# Editing a minibinder against a bacterial carboxymuconolactone decarboxylase family protein

Target sequence: MNGNLSEIQAELIAIGAAVAAGCEPCLRTHVRQARAIGLTDAELRMAVAVARKVKETPARLILEAAERLLAQGTESPAPPSESGCCG

Starting binder, 94 residues: SSIEELEKEIEKLFEEFMKLVATEDPKNEEKVIKTFEKILEKTFKLLEKVDKAEEKMSRPELIYYTVLGAAILVNIVEAVETYLIIIAAKKAAS

The predicted pose of the binder on its target:
């Protein structure tokens, strides 16, 4: 039975998916199961960090878009080429 | 393609896909779907290659590629669903 690496990959997939989906009950379950099959806390922290890194890309893009859109009508000027309006 | 090549392709497509869905433009629908399908295909291929190479692969490499693939899949599914719902709402309002 060579299922240990397949089981490890399956739990890593589930943890990555749980973090990406924001499902705390899913994350709790699969962290427990991952520990039971021998994943260390250091390995689990790495898994969460990788999933967070992926999730941060779309989060950053949407927040940058929101800032750009909301700045169109603020009292603070958009950063125009004229922030140095006299020079 | 090697695992490293697939990763680079997937990350490039992922950034492009996220920019496309963020437009919320119905004219991009075909390209959004096509890019989504391409990311799915390449990501499943990546995970399959990781599974086949797992006995040669270091533990950190296994973790990195496996979690990367899983996270990308969920992120693009959520983004495409949001995009399609927004587009459908725009069509219903017009």
């Amino acid at each position: 039975m060579n299922g240990n690496l397949s089981e490890i990959q399956a739990e890593l997939i589930a943890i990555g998916a749980a973090v990406a989906a924001g499902c705390e009950p899913c994350l709790r379950t699969h962290v427990r199961q991952a520990r039971a099959i021998g994943l260390t806390d250091a390995e689990l922290r790495m898994a969460v960090a990788v999933a967070r890194k992926v999730k941060e890309t779309p989060a950053r893009l949407i927040l940058e878009a929101a800032e750009r859109l909301l700045a169109q009508g603020t009292e603070s000027p958009a950063p125009p080429s004229e922030s140095g309006c006299c020079g | 393609s090697s695992i490293e090549e697939l990763e680079k392709e997937i990350e490039k497509l992922f950034e492009e896909f996220m920019k496309l869905v963020a437009t919320e433009d119905p004219k991009n629908e075909e390209k959004v779907i096509k890019t989504f399908e391409k990311i799915l295909e390449k990501t499943f291929k990546l995970l399959e290659k990781v599974d086949k190479a797992e006995e040669k692969m270091s533990r950190p490499e296994l973790i990195y590629y496996t979690v990367l693939g899983a996270a990308i899949l969920v992120n693009i599914v959520e983004a495409v669903e949001t995009y399609l719902i927004i587009i459908a709402a725009k069509k219903a309002a017009s």

The site on this carboxymuconolactone decarboxylase family protein is helical and largely nonpolar. The binder's third helix lies across target Leu12, Ile13, Met46, Val50, Val54 and several alanines. Its first helix reaches target Val54, Thr57 and Pro58, and its second touches target Leu5.

All structures and binding effects here are predicted by computation, not measured. Each trial makes one edit to the parent sequence, the best design up to that point.

## Glutamate 15 to arginine

Predicted affinity falls sharply from that of the parent sequence following glutamate 15 to arginine. In the binder's first helix, Glu15 rests against target Thr57; with arginine, the complex cannot be modelled reliably. Reversing the charge near target Arg60 may be unfavorable.

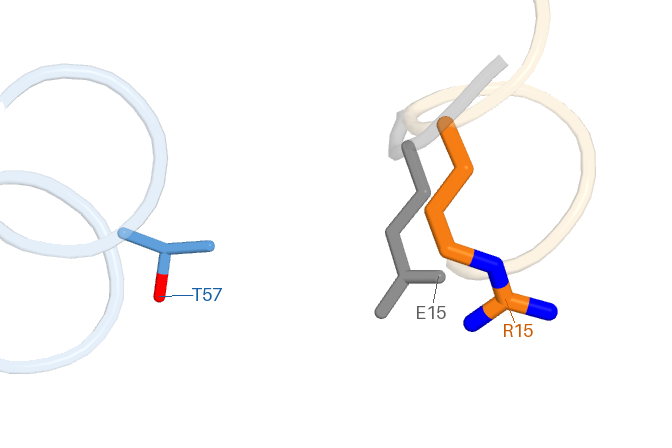
Glutamate 15 to arginine near target Thr57, with the old side chain gray, the new one orange and target residues blue. Each close-up shows one of several predicted models, with close polar atoms joined by dashes; the description keeps to bonds found in a majority of the models.

## Aspartate 51 to asparagine

Aspartate 51 to asparagine appears to improve predicted binding. Asp51, in the binder's second helix, only grazes target Ser6 and Gln9, whereas asparagine sits against Gln9 and hydrogen-bonds to it. A neutral amide can both donate and accept hydrogen bonds, which probably suits the glutamine. Asn51 joins the parent sequence.

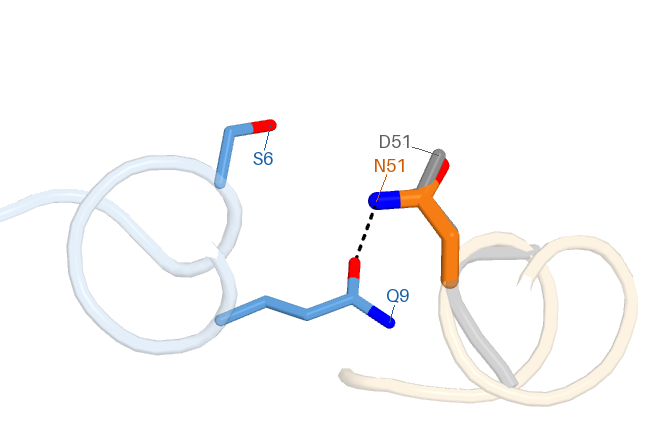
Aspartate 51 to asparagine, with target Ser6 and Gln9.

## Methionine 18 to tryptophan

Methionine 18 to tryptophan, placed in the parent sequence, shifts modelled binding very unfavorably. Met18 extends from the binder's first helix onto target Pro58, while the variant has no dependable docked structure. A broad, rigid indole may not fit where a flexible nonpolar chain does.

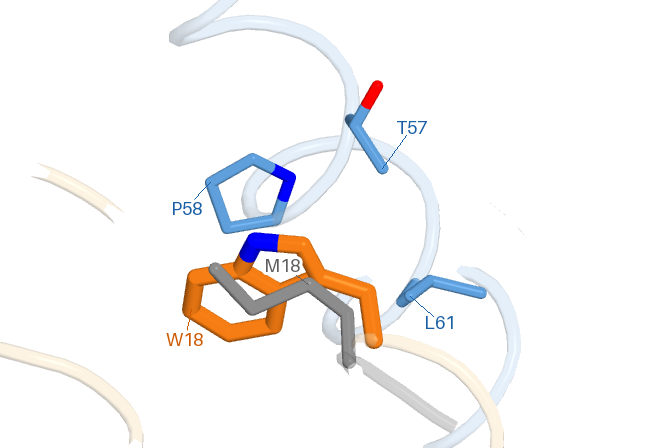
Methionine 18 to tryptophan, with target Thr57, Pro58 and Leu61.

## Phenylalanine 14 to histidine

Against the target, the phenylalanine 14 to histidine variant is predicted to perform worse than the parent sequence. Phe14, in the binder's first helix, covers target Val54, Thr57 and Pro58; histidine keeps only a faint touch on Val54. The smaller, more polar ring likely buries less of this patch.

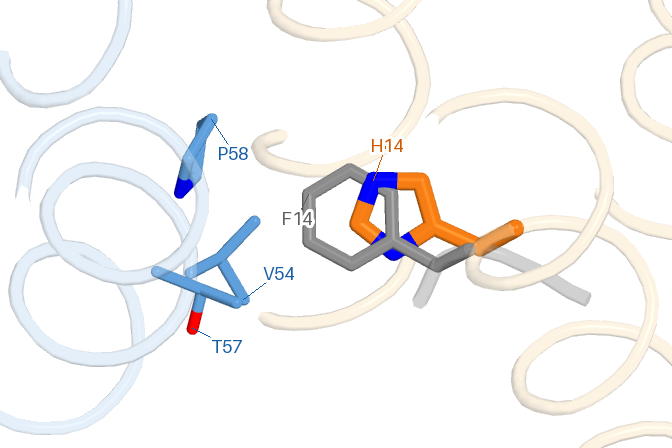
Phenylalanine 14 to histidine, with target Val54, Thr57 and Pro58.

## Tyrosine 64 to glutamate

It would seem that tyrosine 64 to glutamate leaves computed affinity lower. Tyr64, in the binder's third helix, lies against target Val50. Glutamate merely brushes target Met46 and Val50, and binder Leu68 loses contact with target Val54. A carboxylate is probably a poor replacement for an aromatic ring over this hydrophobic surface.

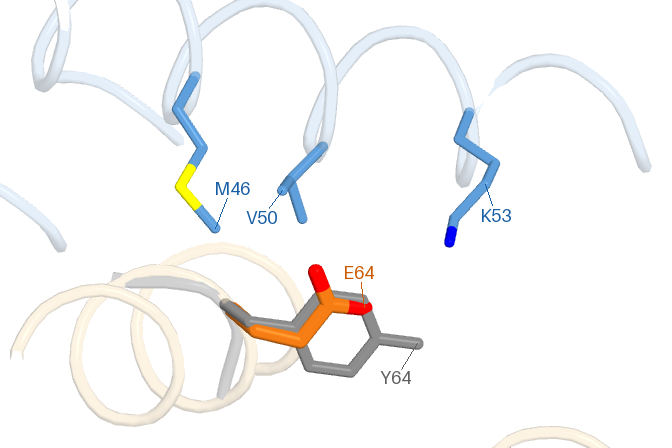
Tyrosine 64 to glutamate, with target Met46, Val50 and Lys53.

## Leucine 68 to isoleucine

Annotation for leucine 68 to isoleucine: predicted to reduce affinity. Both side chains reach target Val54 from the binder's third helix, so the contacts do not explain the loss. Isoleucine branches closer to the backbone, which may suit the helix less well.

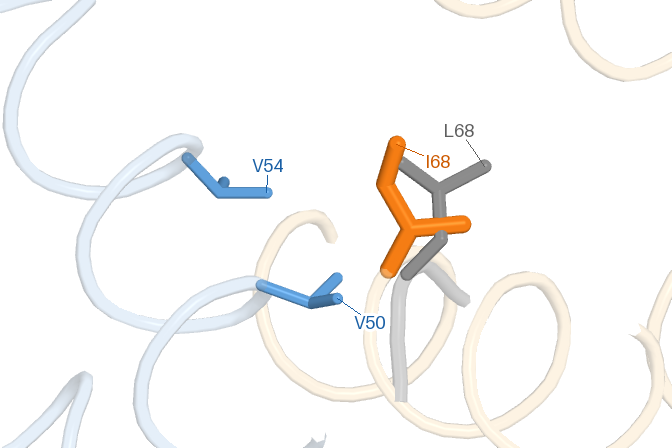
Leucine 68 to isoleucine, with target Val50 and Val54.

## Alanine 71 to valine

Following alanine 71 to valine, modelled affinity drops far below that of the parent sequence. Ala71 nestles against target Ala51 and Val54 from the binder's third helix; with valine, the binder's placement becomes uncertain. There may be room for little more than a methyl group here.

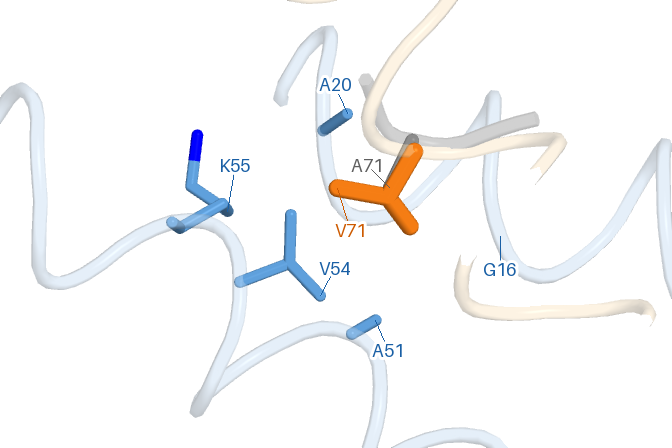
Alanine 71 to valine, with target Gly16, Ala20, Ala51, Val54 and Lys55.

## Valine 67 to threonine

Valine 67 to threonine appears to impair predicted binding. Val67, central to the binder's third helix, meets target Leu12, Ala47, Val50 and Ala51. Threonine loses Leu12, and binder Arg59 no longer rests against target Glu43. The side chains are similar in shape, so the likely cost is a hydroxyl in nonpolar surroundings.

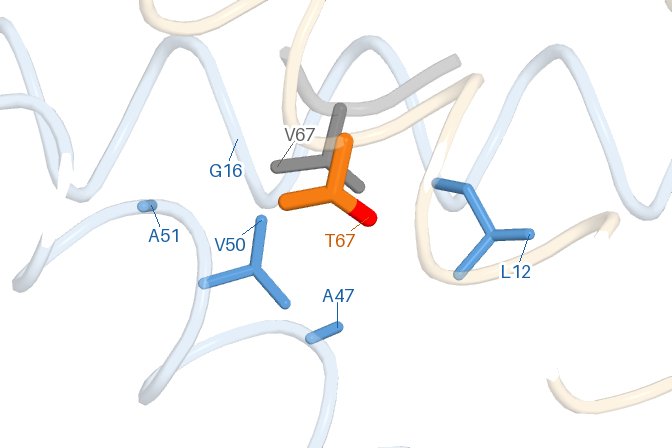
Valine 67 to threonine, with target Leu12, Gly16, Ala47, Val50 and Ala51.

## Glutamate 15 to alanine

In the parent sequence, glutamate 15 to alanine shifts computed binding unfavorably. Binder Glu15 now forms a salt bridge with target Arg60, whereas alanine makes only marginal contact with target Leu61. Together with the arginine trial, this suggests that the negative charge matters: removing it costs something, and reversing it costs more.

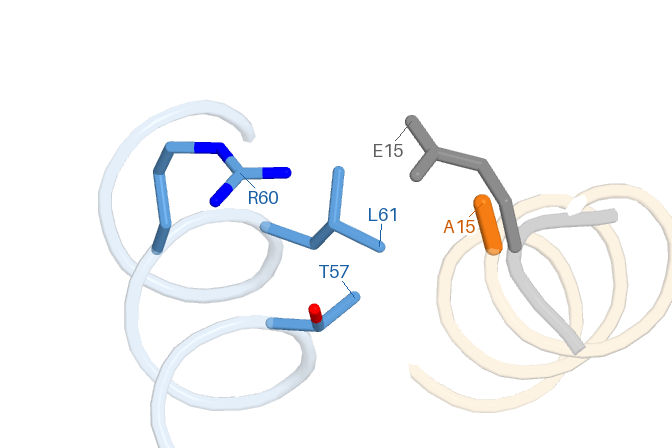
Glutamate 15 to alanine, with target Thr57, Arg60 and Leu61.

## Isoleucine 72 to methionine

The isoleucine 72 to methionine variant performs far worse than the parent sequence in the predictions. Ile72, in the binder's third helix, touches target Val54; the variant yields no trustworthy complex. Both residues are hydrophobic, so the compact, branched shape may be what counts.

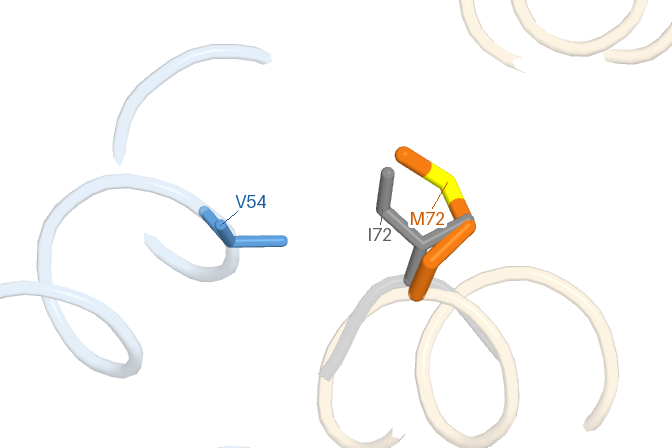
Isoleucine 72 to methionine, with target Val54.

## Isoleucine 63 to asparagine

Isoleucine 63 to asparagine would seem to leave predicted affinity much lower. Early in the binder's third helix, Ile63 fits among target Leu12, Glu43, Met46 and Ala47. No clear binding mode emerges with asparagine, whose amide would probably give up water here with few polar partners in return.

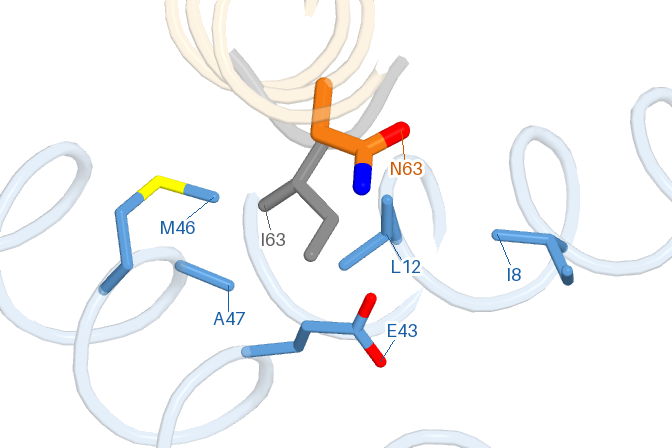
Isoleucine 63 to asparagine, with target Ile8, Leu12, Glu43, Met46 and Ala47.

## Valine 80 to leucine

Annotation for valine 80 to leucine: predicted to enhance affinity. Neither side chain, late in the binder's third helix, makes lasting contact with the target, so the interface offers no explanation. Leucine's greater helix propensity, or its fit within the binder, may help indirectly. Leu80 is carried forward.

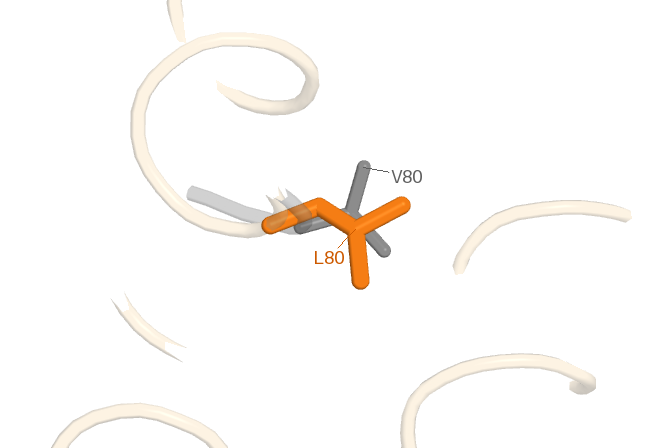
Valine 80 to leucine, with no target residue near enough to draw.

## Alanine 79 to glycine

Computed affinity rises greatly over that of the parent sequence following alanine 79 to glycine. Neither residue consistently touches the target from this part of the binder's third helix. Elsewhere, binder Asn75 gains contact with target Val54, while binder Asn51 loses its packing against target Gln9 but keeps the hydrogen bond. Glycine usually destabilizes helices, but removing the methyl may let this one settle differently; the contacts alone do not account for so large a gain. Gly79 enters the parent sequence.

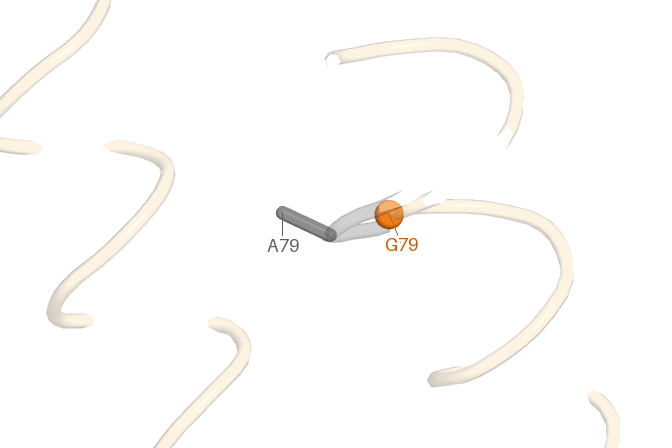
Alanine 79 to glycine, with no target residue near enough to draw.

## Alanine 71 to methionine

Alanine 71 to methionine appears to impair modelled binding severely. The close fit of binder Ala71 against target Ala51 and Val54 gives way to a complex that cannot be predicted with confidence. A flexible chain fares as poorly as branched valine, pointing to size as the problem.

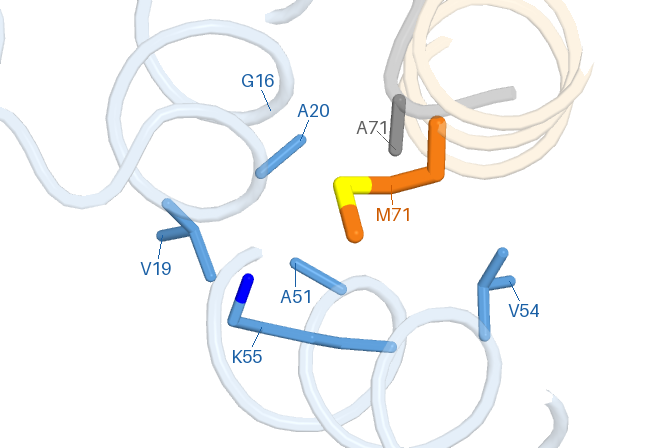
Alanine 71 to methionine, with target Gly16, Val19, Ala20, Ala51, Val54 and Lys55.

## Asparagine 75 to phenylalanine

Introducing asparagine 75 to phenylalanine into the parent sequence shifts predicted binding very unfavorably. Asn75, in the binder's third helix, touches target Val54; the ring also reaches target Ala20, Lys55 and Pro58. Binder Phe14, Asn51 and Leu68 gain packing against target Pro58, Gln9 and Val54 respectively, while binder Glu54 loses target Gln9. The broader contact does not explain the decline, though the bulky ring may strain the fit.

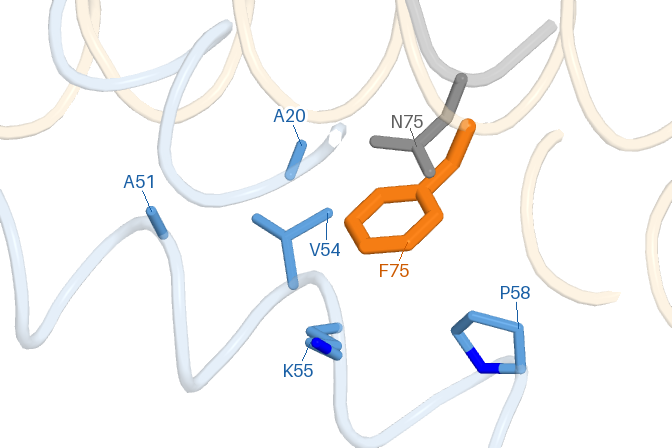
Asparagine 75 to phenylalanine, with target Ala20, Ala51, Val54, Lys55 and Pro58.

## Methionine 18 to lysine

Against the target, the methionine 18 to lysine variant is expected to perform far worse than the parent sequence. Binder Met18 lies against target Pro58, but lysine leaves the docking unresolved. Lysine is flexible but charged, and tryptophan is largely nonpolar but bulky, so the position seems to need both slimness and hydrophobicity.

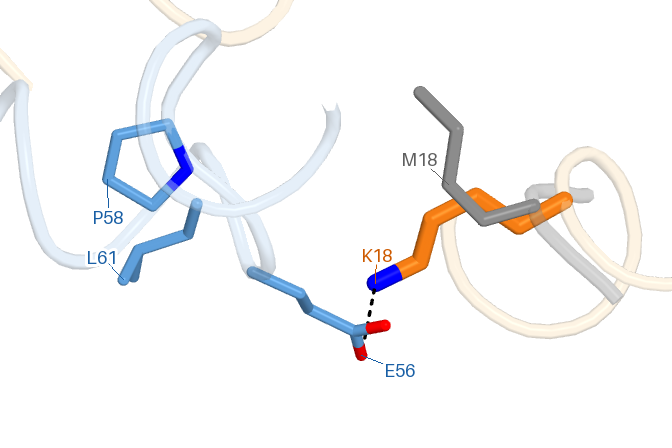
Methionine 18 to lysine, with target Glu56, Pro58 and Leu61.

## Glutamate 54 to phenylalanine

It would seem that glutamate 54 to phenylalanine leaves predicted affinity far lower. Glu54, in the binder's second helix, meets target Leu5 and Gln9; phenylalanine keeps only Leu5. Binder Arg59 also loses packing against target Glu43, and binder Asn75 against target Val54. The ring may suit this partly polar edge poorly and nudge the whole binder out of place.

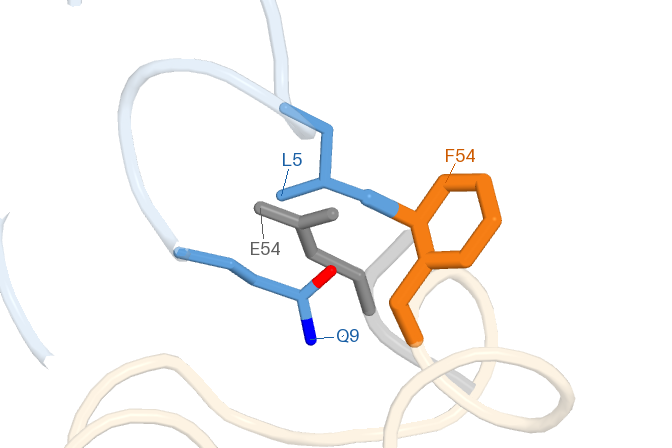
Glutamate 54 to phenylalanine, with target Leu5 and Gln9.

## The resulting design

The best design combines aspartate 51 to asparagine, valine 80 to leucine and alanine 79 to glycine. It is predicted to bind far better than the starting binder, with a confidently modelled interface.

Final sequence: SSIEELEKEIEKLFEEFMKLVATEDPKNEEKVIKTFEKILEKTFKLLEKVNKAEEKMSRPELIYYTVLGAAILVNIVEGLETYLIIIAAKKAAS

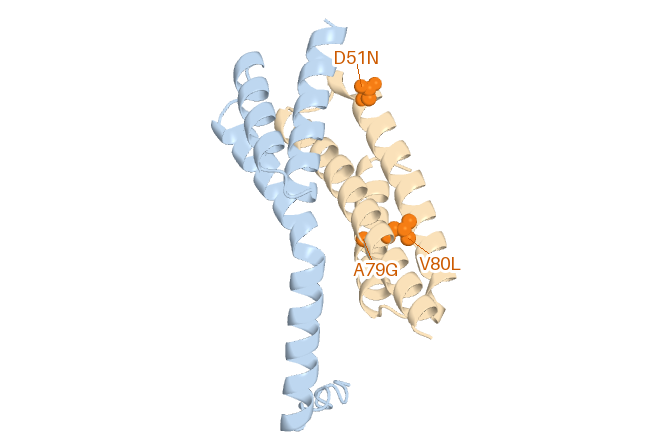
The final complex, with the target pale blue, the binder pale orange and side chains that differ from the start as orange spheres.

## What this target wants from a binder

The predictions favor a closely fitted nonpolar face on the binder's third helix. Ile63 and Val67 supply branched hydrocarbon to the surface around target Leu12 and Ala47, Tyr64 lays a ring over target Val50, and position 71 stays as small as alanine. Near target Val54, binder Leu68 and Ile72 are preferred even to similar hydrophobic residues. From the binder's first helix, aromatic Phe14 covers target Val54 and Thr57, and slender Met18 meets target Pro58.

At the edges, the models favor polar partners: an acid at binder position 15 for target Arg60, and an amide at 51 and glutamate at 54 beside target Gln9. Salt bridges from binder Glu11 to target Lys53 and binder Arg59 to target Glu43 are also modelled, though untested by edits. Binder Gly79 and Leu80 are favored too, apparently through indirect effects.

The predictions argue against polar or charged replacements at binder positions 14, 18, 63, 64 and 67, a positive charge at 15, added bulk at 71, and large rings at 18, 54 or 75, even where the ring touches more of the target.